Client: This site mixes greasy side chains, charged groups and exposed backbone across helices and loops. How does a nanobody cover the nonpolar parts while satisfying the polar ones?

Consultant: That is the problem posed by this phage tail assembly protein from Acinetobacter. All structures and binding effects here come from prediction, with no laboratory measurement behind them.

Client: The target sequence is: MSNEENNLEEFQTPYDYTLIVPLVGSNGETITTINLQEPIISEIEMMAENSKKFGSMKAFKTMLANHTKLDVGTINKMGARDLNGIQKYYDYFLEGPTNTK

The starting nanobody is: EVQLVESGGGLVQAGGSLRLSCVASGITIGKRFMAWYRQPPGNERDWVATIAKDLPLYADSVKGRFTVSRDNAKNTLYLQMNSLEPEDTATYYCWDFKYDIWGQGTLVTVSS

Predicted structure:
């Protein structure tokens, strides 16, 4: 119910997200933290265009790869719990906060 | 079950206006990432407009003429189309990003 003063800090950009399950990059490096960012207008436009051609999940992963500086192959190894957490971050910017209390 | 149903299409003279509606059921449209696309006869489906949260975005071909908006009380996404041209003739589709679902479409025909 109440709106708190701290809500302005809820979703930072950029944001270093700590993976629940580390990834192994294309060079064999262990990746424990990835950088997430508020989408910019050109990226939102491109997601709409890419969704028409490839579907929304592939469009989303393309933007995520650009933001994290990882290849899509590495992104595809991500565990479901991490994907859910990452989608929640981006939903805040694209679809508003999800307060379901 | 989540469904999107478009309406408001029809025949209109060049220079005219139409407002398309997309009524959602099974979800609340709220501030969801949604879009309008159109498929001209014999062509592929093209992006027209997106609304992400409260940010509307438009294809260059429709900027200044079309407006996307929503009415949460009616759970409806709108596309207001002004200054219509024959090139706007198409079947118009409503789309939801997260569910990756489409409506059945509504035909708009613009005659000169």
């Amino acid at each position: 119910m109440s709106n708190e003063e701290n809500n302005l800090e809820e979703f930072q950009t950029p944001y270093d997200y700590t993976l629940i399950v580390p990834l192994v990059g294309s060079n064999g490096e262990t990746i424990t933290t990835i950088n997430l960012q508020e989408p910019i207008i050109s990226e939102i436009e491109m997601m709409a265009e890419n969704s028409k051609k490839f579907g929304s999940m592939k469009a989303f992963k393309t933007m995520l790869a650009n933001h994290t500086k990882l290849d899509v192959g590495t992104i595809n190894k991500m565990g479901a719990r991490d994907l859910n957490g990452i989608q929640k971050y981006y939903d805040y910017f694209l679809e508003g906060p999800t307060n379901t209390k | 079950e989540v469904q999107l149903v478009e309406s408001g299409g029809g025949l209109v003279q060049a220079g005219g206006s139409l407002r398309l509606s997309c009524v959602a059921s099974g979800i609340t449209i709220g501030k969801r990432f949604m879009a309008w696309y159109r498929q001209p006869p014999g062509n592929e489906r093209d992006w027209v407009a997106t609304i992400a949260k409260d940010l509307p975005l438009y294809a260059d071909s429709v900027k200044g003429r079309f407006t996307v908006s929503r009415d949460n009380a009616k759970n409806t996404l709108y596309l207001q189309m002004n200054s219509l041209e024959p090139e706007d003739t198409a079947t118009y589709y409503c789309w939801d990003f997260k569910y990756d679902i489409w409506g059945q479409g509504t035909l708009v025909t613009v005659s000169s």

Where do they meet?

Consultant: Numbering runs sequentially along each chain, without an antibody scheme. Binder F33 and L57 cover a nonpolar patch around target I44, while framework Y37, R45 and W47 meet the helix bearing target A48 and K52. Binder K53 bonds to backbone at target Y92 and L94, and CDR3 reaches target S56, F60 and D91.

Client: What happens with L55H and F97I in the binder?

Consultant: The pair is expected to reduce affinity sharply, leaving no reliable pose. In CDR2, L55 only grazes target I41 and I44, whereas F97 in CDR3 rests against target M47, S56 and F60. Isoleucine may fill that space poorly, but the two effects cannot be separated.

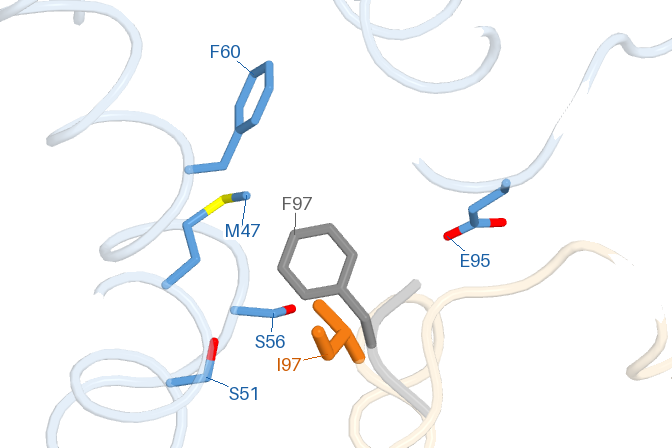
F97I overlaid on the earlier pose near target M47, S56 and F60, with the old side chain gray, the new orange and target residues blue. These views use one predicted model apiece and draw its polar contacts as dashes; the discussion ignores those that don't recur across predictions.

Client: And W95S?

Consultant: Expect a large reduction in affinity. This CDR3 tryptophan lies against target S51, and with serine no dependable complex emerges. The broad ring may both cover the helix and support its own loop.

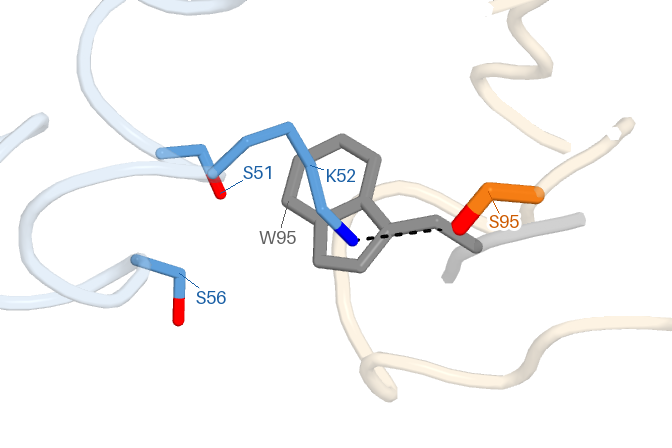
W95S beside target S51, K52 and S56.

Client: What about L55F with Y58K?

Consultant: This CDR2 mutant is expected to reduce affinity, and its placement is uncertain. L55 brushes the target's isoleucines and Y58 has no consistent contact, so lost contacts explain little.

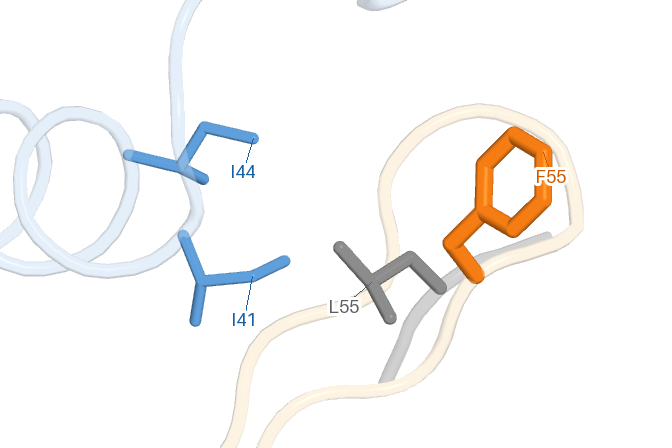
L55F near target I41 and I44.

Client: How does K31R fare?

Consultant: Predicted affinity falls steeply, with no trustworthy pose. In CDR1, K31 skims target L94, E95 and G96. Arginine keeps its charge, and those light contacts do not explain the loss.

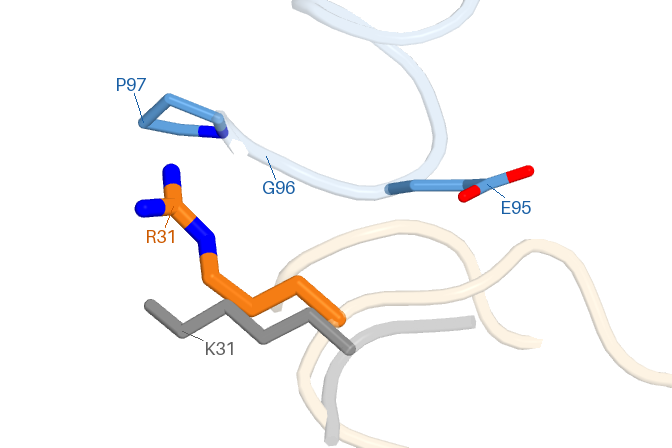
K31R near target E95, G96 and P97.

Client: L57E with F97L?

Consultant: A large reduction in affinity is expected, and the pose becomes unreliable. In CDR2, L57 sits against target I41, I44 and E45, so glutamate would bring negative charge beside grease and another acid. Losing the F97 ring could also contribute.

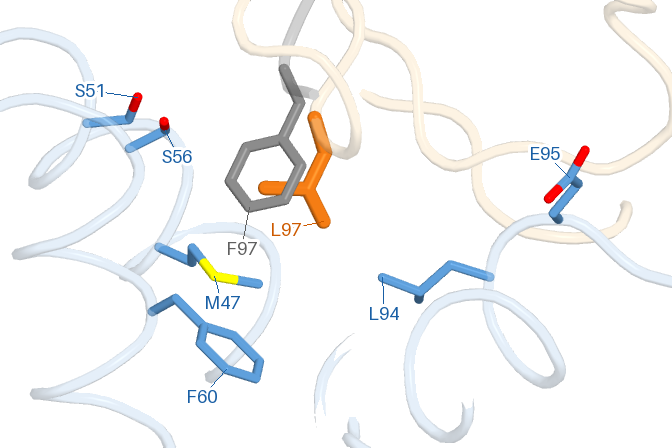
F97L near target M47, S56 and F60.

Client: What does D100Y do?

Consultant: It is expected to reduce affinity greatly, leaving no settled pose. This CDR3 aspartate hydrogen-bonds to the backbone of target S56. A short acid suits such a helix end, and tyrosine probably cannot reproduce the geometry.

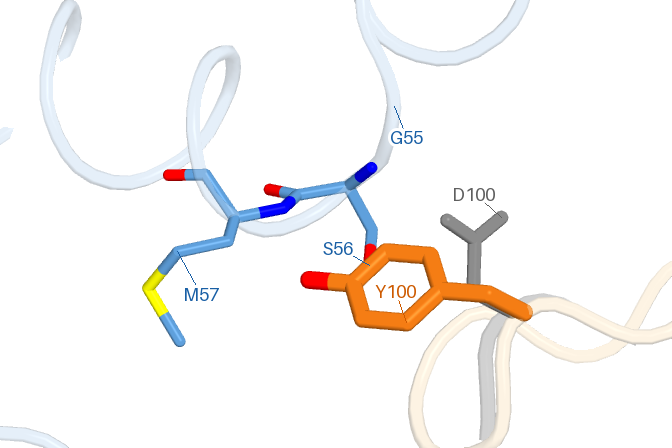
D100Y overlaid on the earlier pose near target G55 and S56.

Client: And A52W with D100T?

Consultant: Affinity is expected to drop heavily, with no credible pose. Binder A52 in CDR2 lightly touches target I44 and L94, where tryptophan may be too bulky. Threonine also removes the acid facing target S56, so either could be responsible.

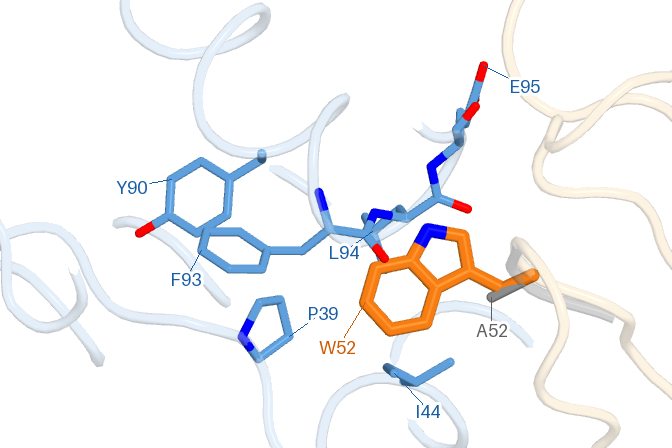
A52W overlaid on the earlier pose near target I44, F93 and L94.

Client: What about K31Y?

Consultant: That substitution is expected to enhance affinity. Where lysine only skims the target, tyrosine settles against target G96 and P97. Glycine's exposed backbone and proline's ring plausibly offer a good surface for an aromatic face. This mutant becomes the current lead.

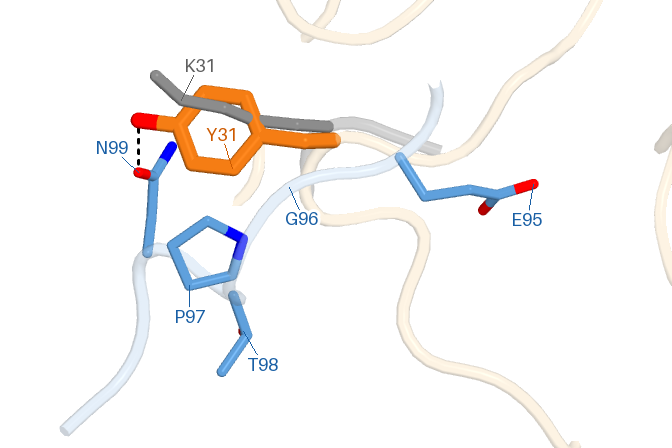
K31Y near target G96 and P97.

Client: F33S on that background?

Consultant: It is expected to reduce affinity severely, and no convincing pose remains. In CDR1, F33 covers target I44 and M47, while its backbone bonds to target E95. Serine could keep a backbone bond, so lost nonpolar coverage is the likelier cause.

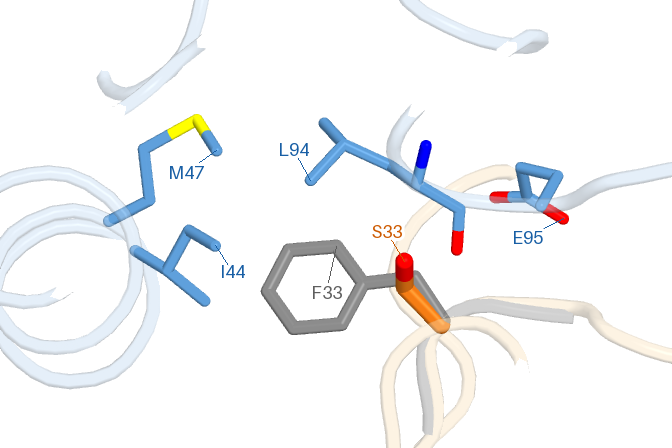
F33S overlaid on the earlier pose near target I44, M47 and E95.

Client: Y31F with T50S?

Consultant: The expectation is reduced affinity relative to the current lead. Phenylalanine still lies on target G96 and P97. In CDR2, T50 grazes target I44 and A48, but serine reaches only A48. The missing hydroxyl at 31, the missing methyl at 50, or both may matter.

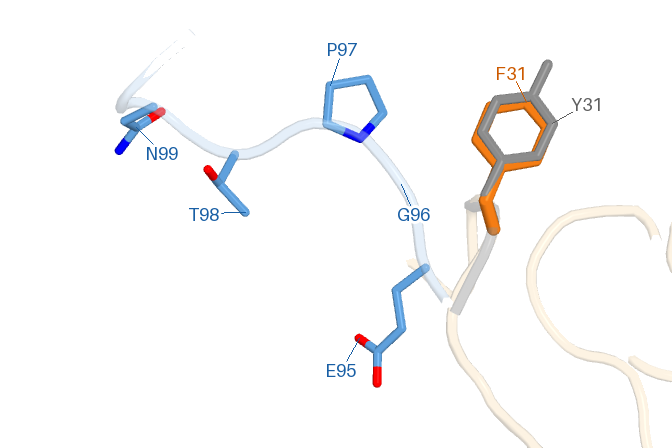
Y31F near target G96 and P97.

Client: And T50I with L55A?

Consultant: Together they are expected to enhance affinity. Isoleucine turns threonine's glancing contact into packing against target E45 and A48, while A55 loses leucine's faint touch on target I41 and I44. Binder F33 gains target L94, and binder D46 forms a salt bridge with target K52, though it also nears the like-charged target E49. Better filling at 50 is plausible but not isolated. Both substitutions join the current lead.

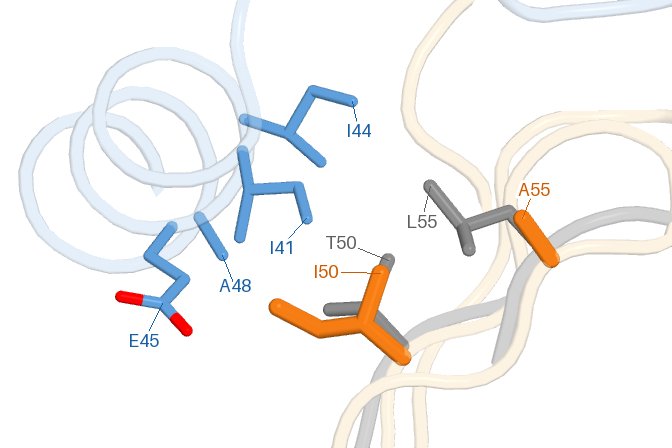
T50I and L55A near target I41, I44, E45 and A48.

Client: What about R32T with F97I?

Consultant: Expect affinity to fall markedly, with no reliable pose. R32 in CDR1 lies against target E95, so threonine removes a positive charge beside an acid. The F97 ring also leaves target M47 and F60, obscuring which loss matters more.

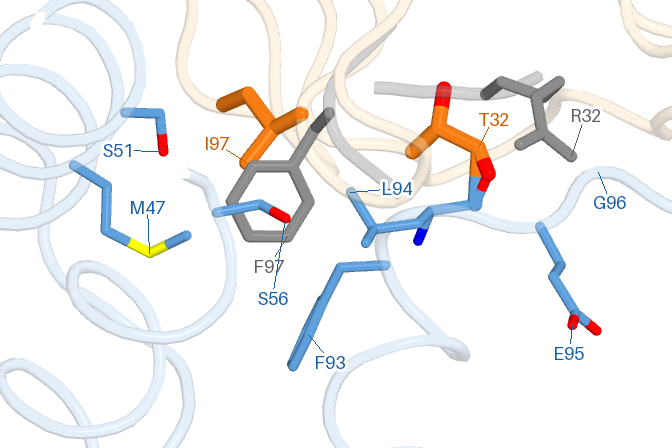
F97I and R32T near target M47, S56 and E95.

Client: K53G?

Consultant: Affinity is expected to stay about the same. Glycine loses this CDR2 residue's hydrogen bonds to target Y92 and L94 and merely brushes target L94 through G96. Binder F33 also loses contact with target E95, but an unfavorable approach between binder D96 and that glutamate disappears, perhaps compensating. The current lead keeps K53.

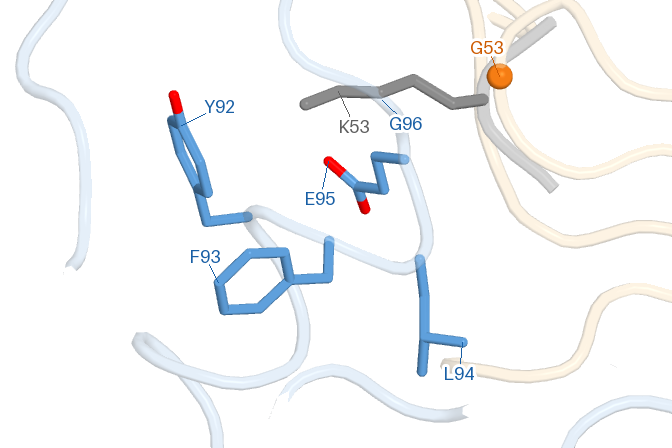
K53G near target Y92, L94 and G96.

Client: L57M with K98R?

Consultant: Enhanced affinity is expected, making this the current lead. Methionine covers target I41 and I44 as leucine does, and arginine keeps the CDR3 salt bridge to target D91. Binder F33 loses its backbone bond to target E95. These contacts explain no gain, and neither substitution can be credited alone.

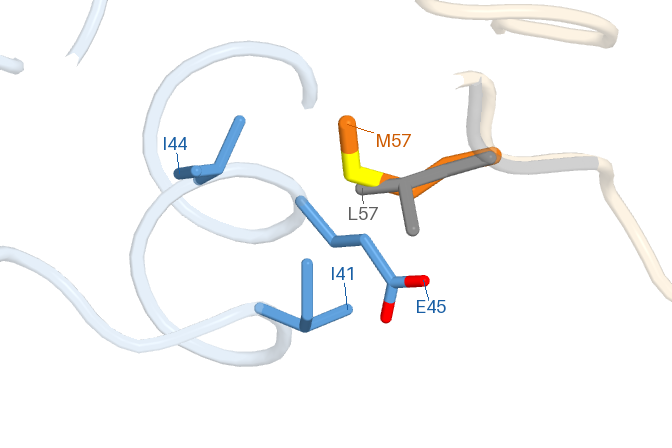
L57M near target I41 and I44.

Client: Y31H with F33L?

Consultant: This mutant is expected to reduce affinity substantially. Y31, which by now only grazes target L94 through P97, gives way to a histidine resting on target E95. Leucine at 33 keeps target L94 but loses I44, M47 and E95, suggesting it cannot span the patch, although histidine may contribute.

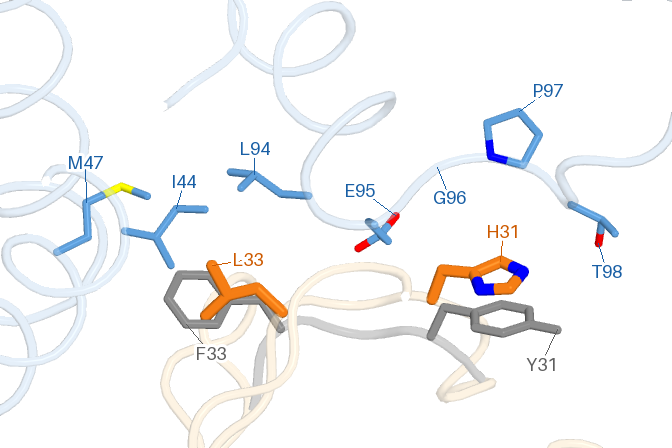
F33L and Y31H near target I44, M47, L94 and E95.

Client: And D100E?

Consultant: A large reduction in affinity is expected. Glutamate retains the contacts with target G55 and S56 and even adds a hydrogen bond to S56. Elsewhere, binder W95 gains target A48 and binder F97 gains S51, but binder W47 loses target A48 and F97 loses F60. The longer side chain may shift the interface, costing more than the new contacts repay.

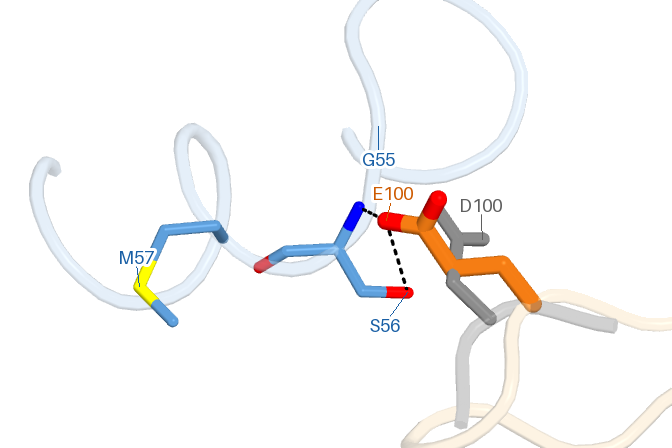
D100E near target G55 and S56.

Client: R32T with F33E?

Consultant: Predicted affinity declines sharply, and the pose is unresolved. R32 now only brushes target L94, E95 and T98. Glutamate at 33 would put charge against target I44, M47 and L94, near the acidic E95. That is the likelier problem, though it is not isolated.

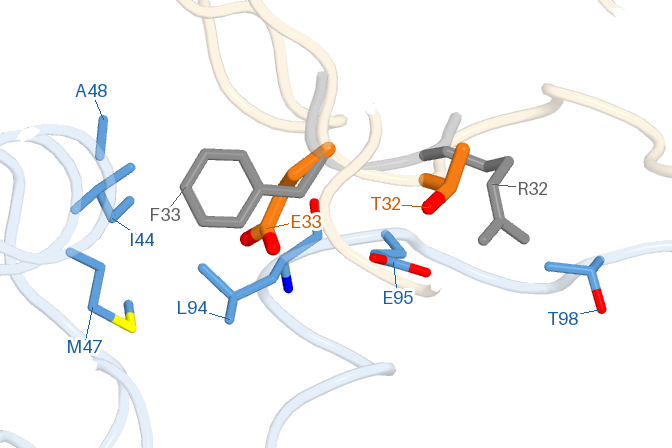
F33E and R32T overlaid on the earlier pose near target I44, M47, L94 and E95.

Client: F33P with F97V?

Consultant: They are expected to reduce affinity drastically, with no dependable pose. Both rings flanking target M47 are removed, probably uncovering nonpolar surface, and proline may also distort the backbone.

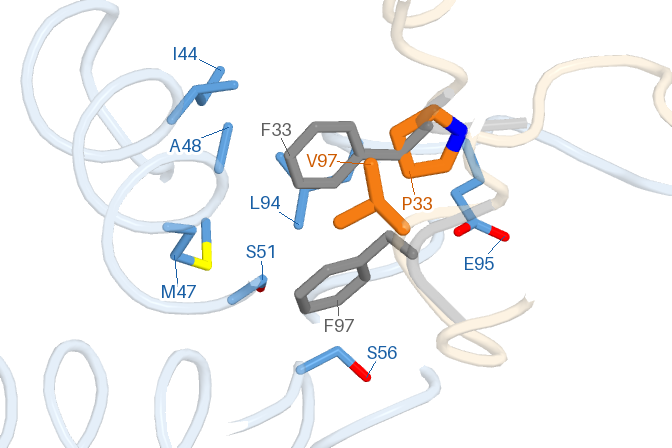
F97V and F33P overlaid on the earlier pose near target I44, M47 and S56.

Client: Which design is best overall?

Consultant: The one carrying K31Y, T50I, L55A, L57M and K98R. Its expected affinity is far above the starting design's, though the predicted interface is only moderately certain.

Its sequence is: EVQLVESGGGLVQAGGSLRLSCVASGITIGYRFMAWYRQPPGNERDWVAIIAKDAPMYADSVKGRFTVSRDNAKNTLYLQMNSLEPEDTATYYCWDFRYDIWGQGTLVTVSS

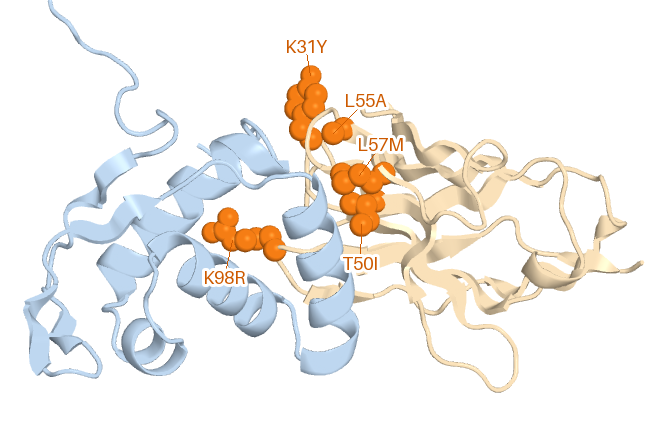
The final complex, with target pale blue, binder pale orange and side chains differing from the start as orange spheres.

Client: What does this target want from a binder?

Consultant: The predictions favor aromatic coverage: binder F33 over target I44, M47 and L94, W95 against target S51, and probably F97 against target M47 and F60, although F97 is only ever changed alongside another residue. They favor a short acid at binder 100 for the backbone of target S56, and tyrosine at 31 near target G96 and P97.

The best design also has nonpolar side chains at binder 50 and 57, a small one at 55, and a positive charge at 98 facing target D91, all supported only by paired substitutions. Its framework holds the helix around target A48 and K52, while binder 53 tolerates glycine.

The predictions argue against shrinking the aromatic anchors, replacing D100 or putting arginine at 31, and less directly against acids on the nonpolar patch or extra bulk at binder 52 and 55.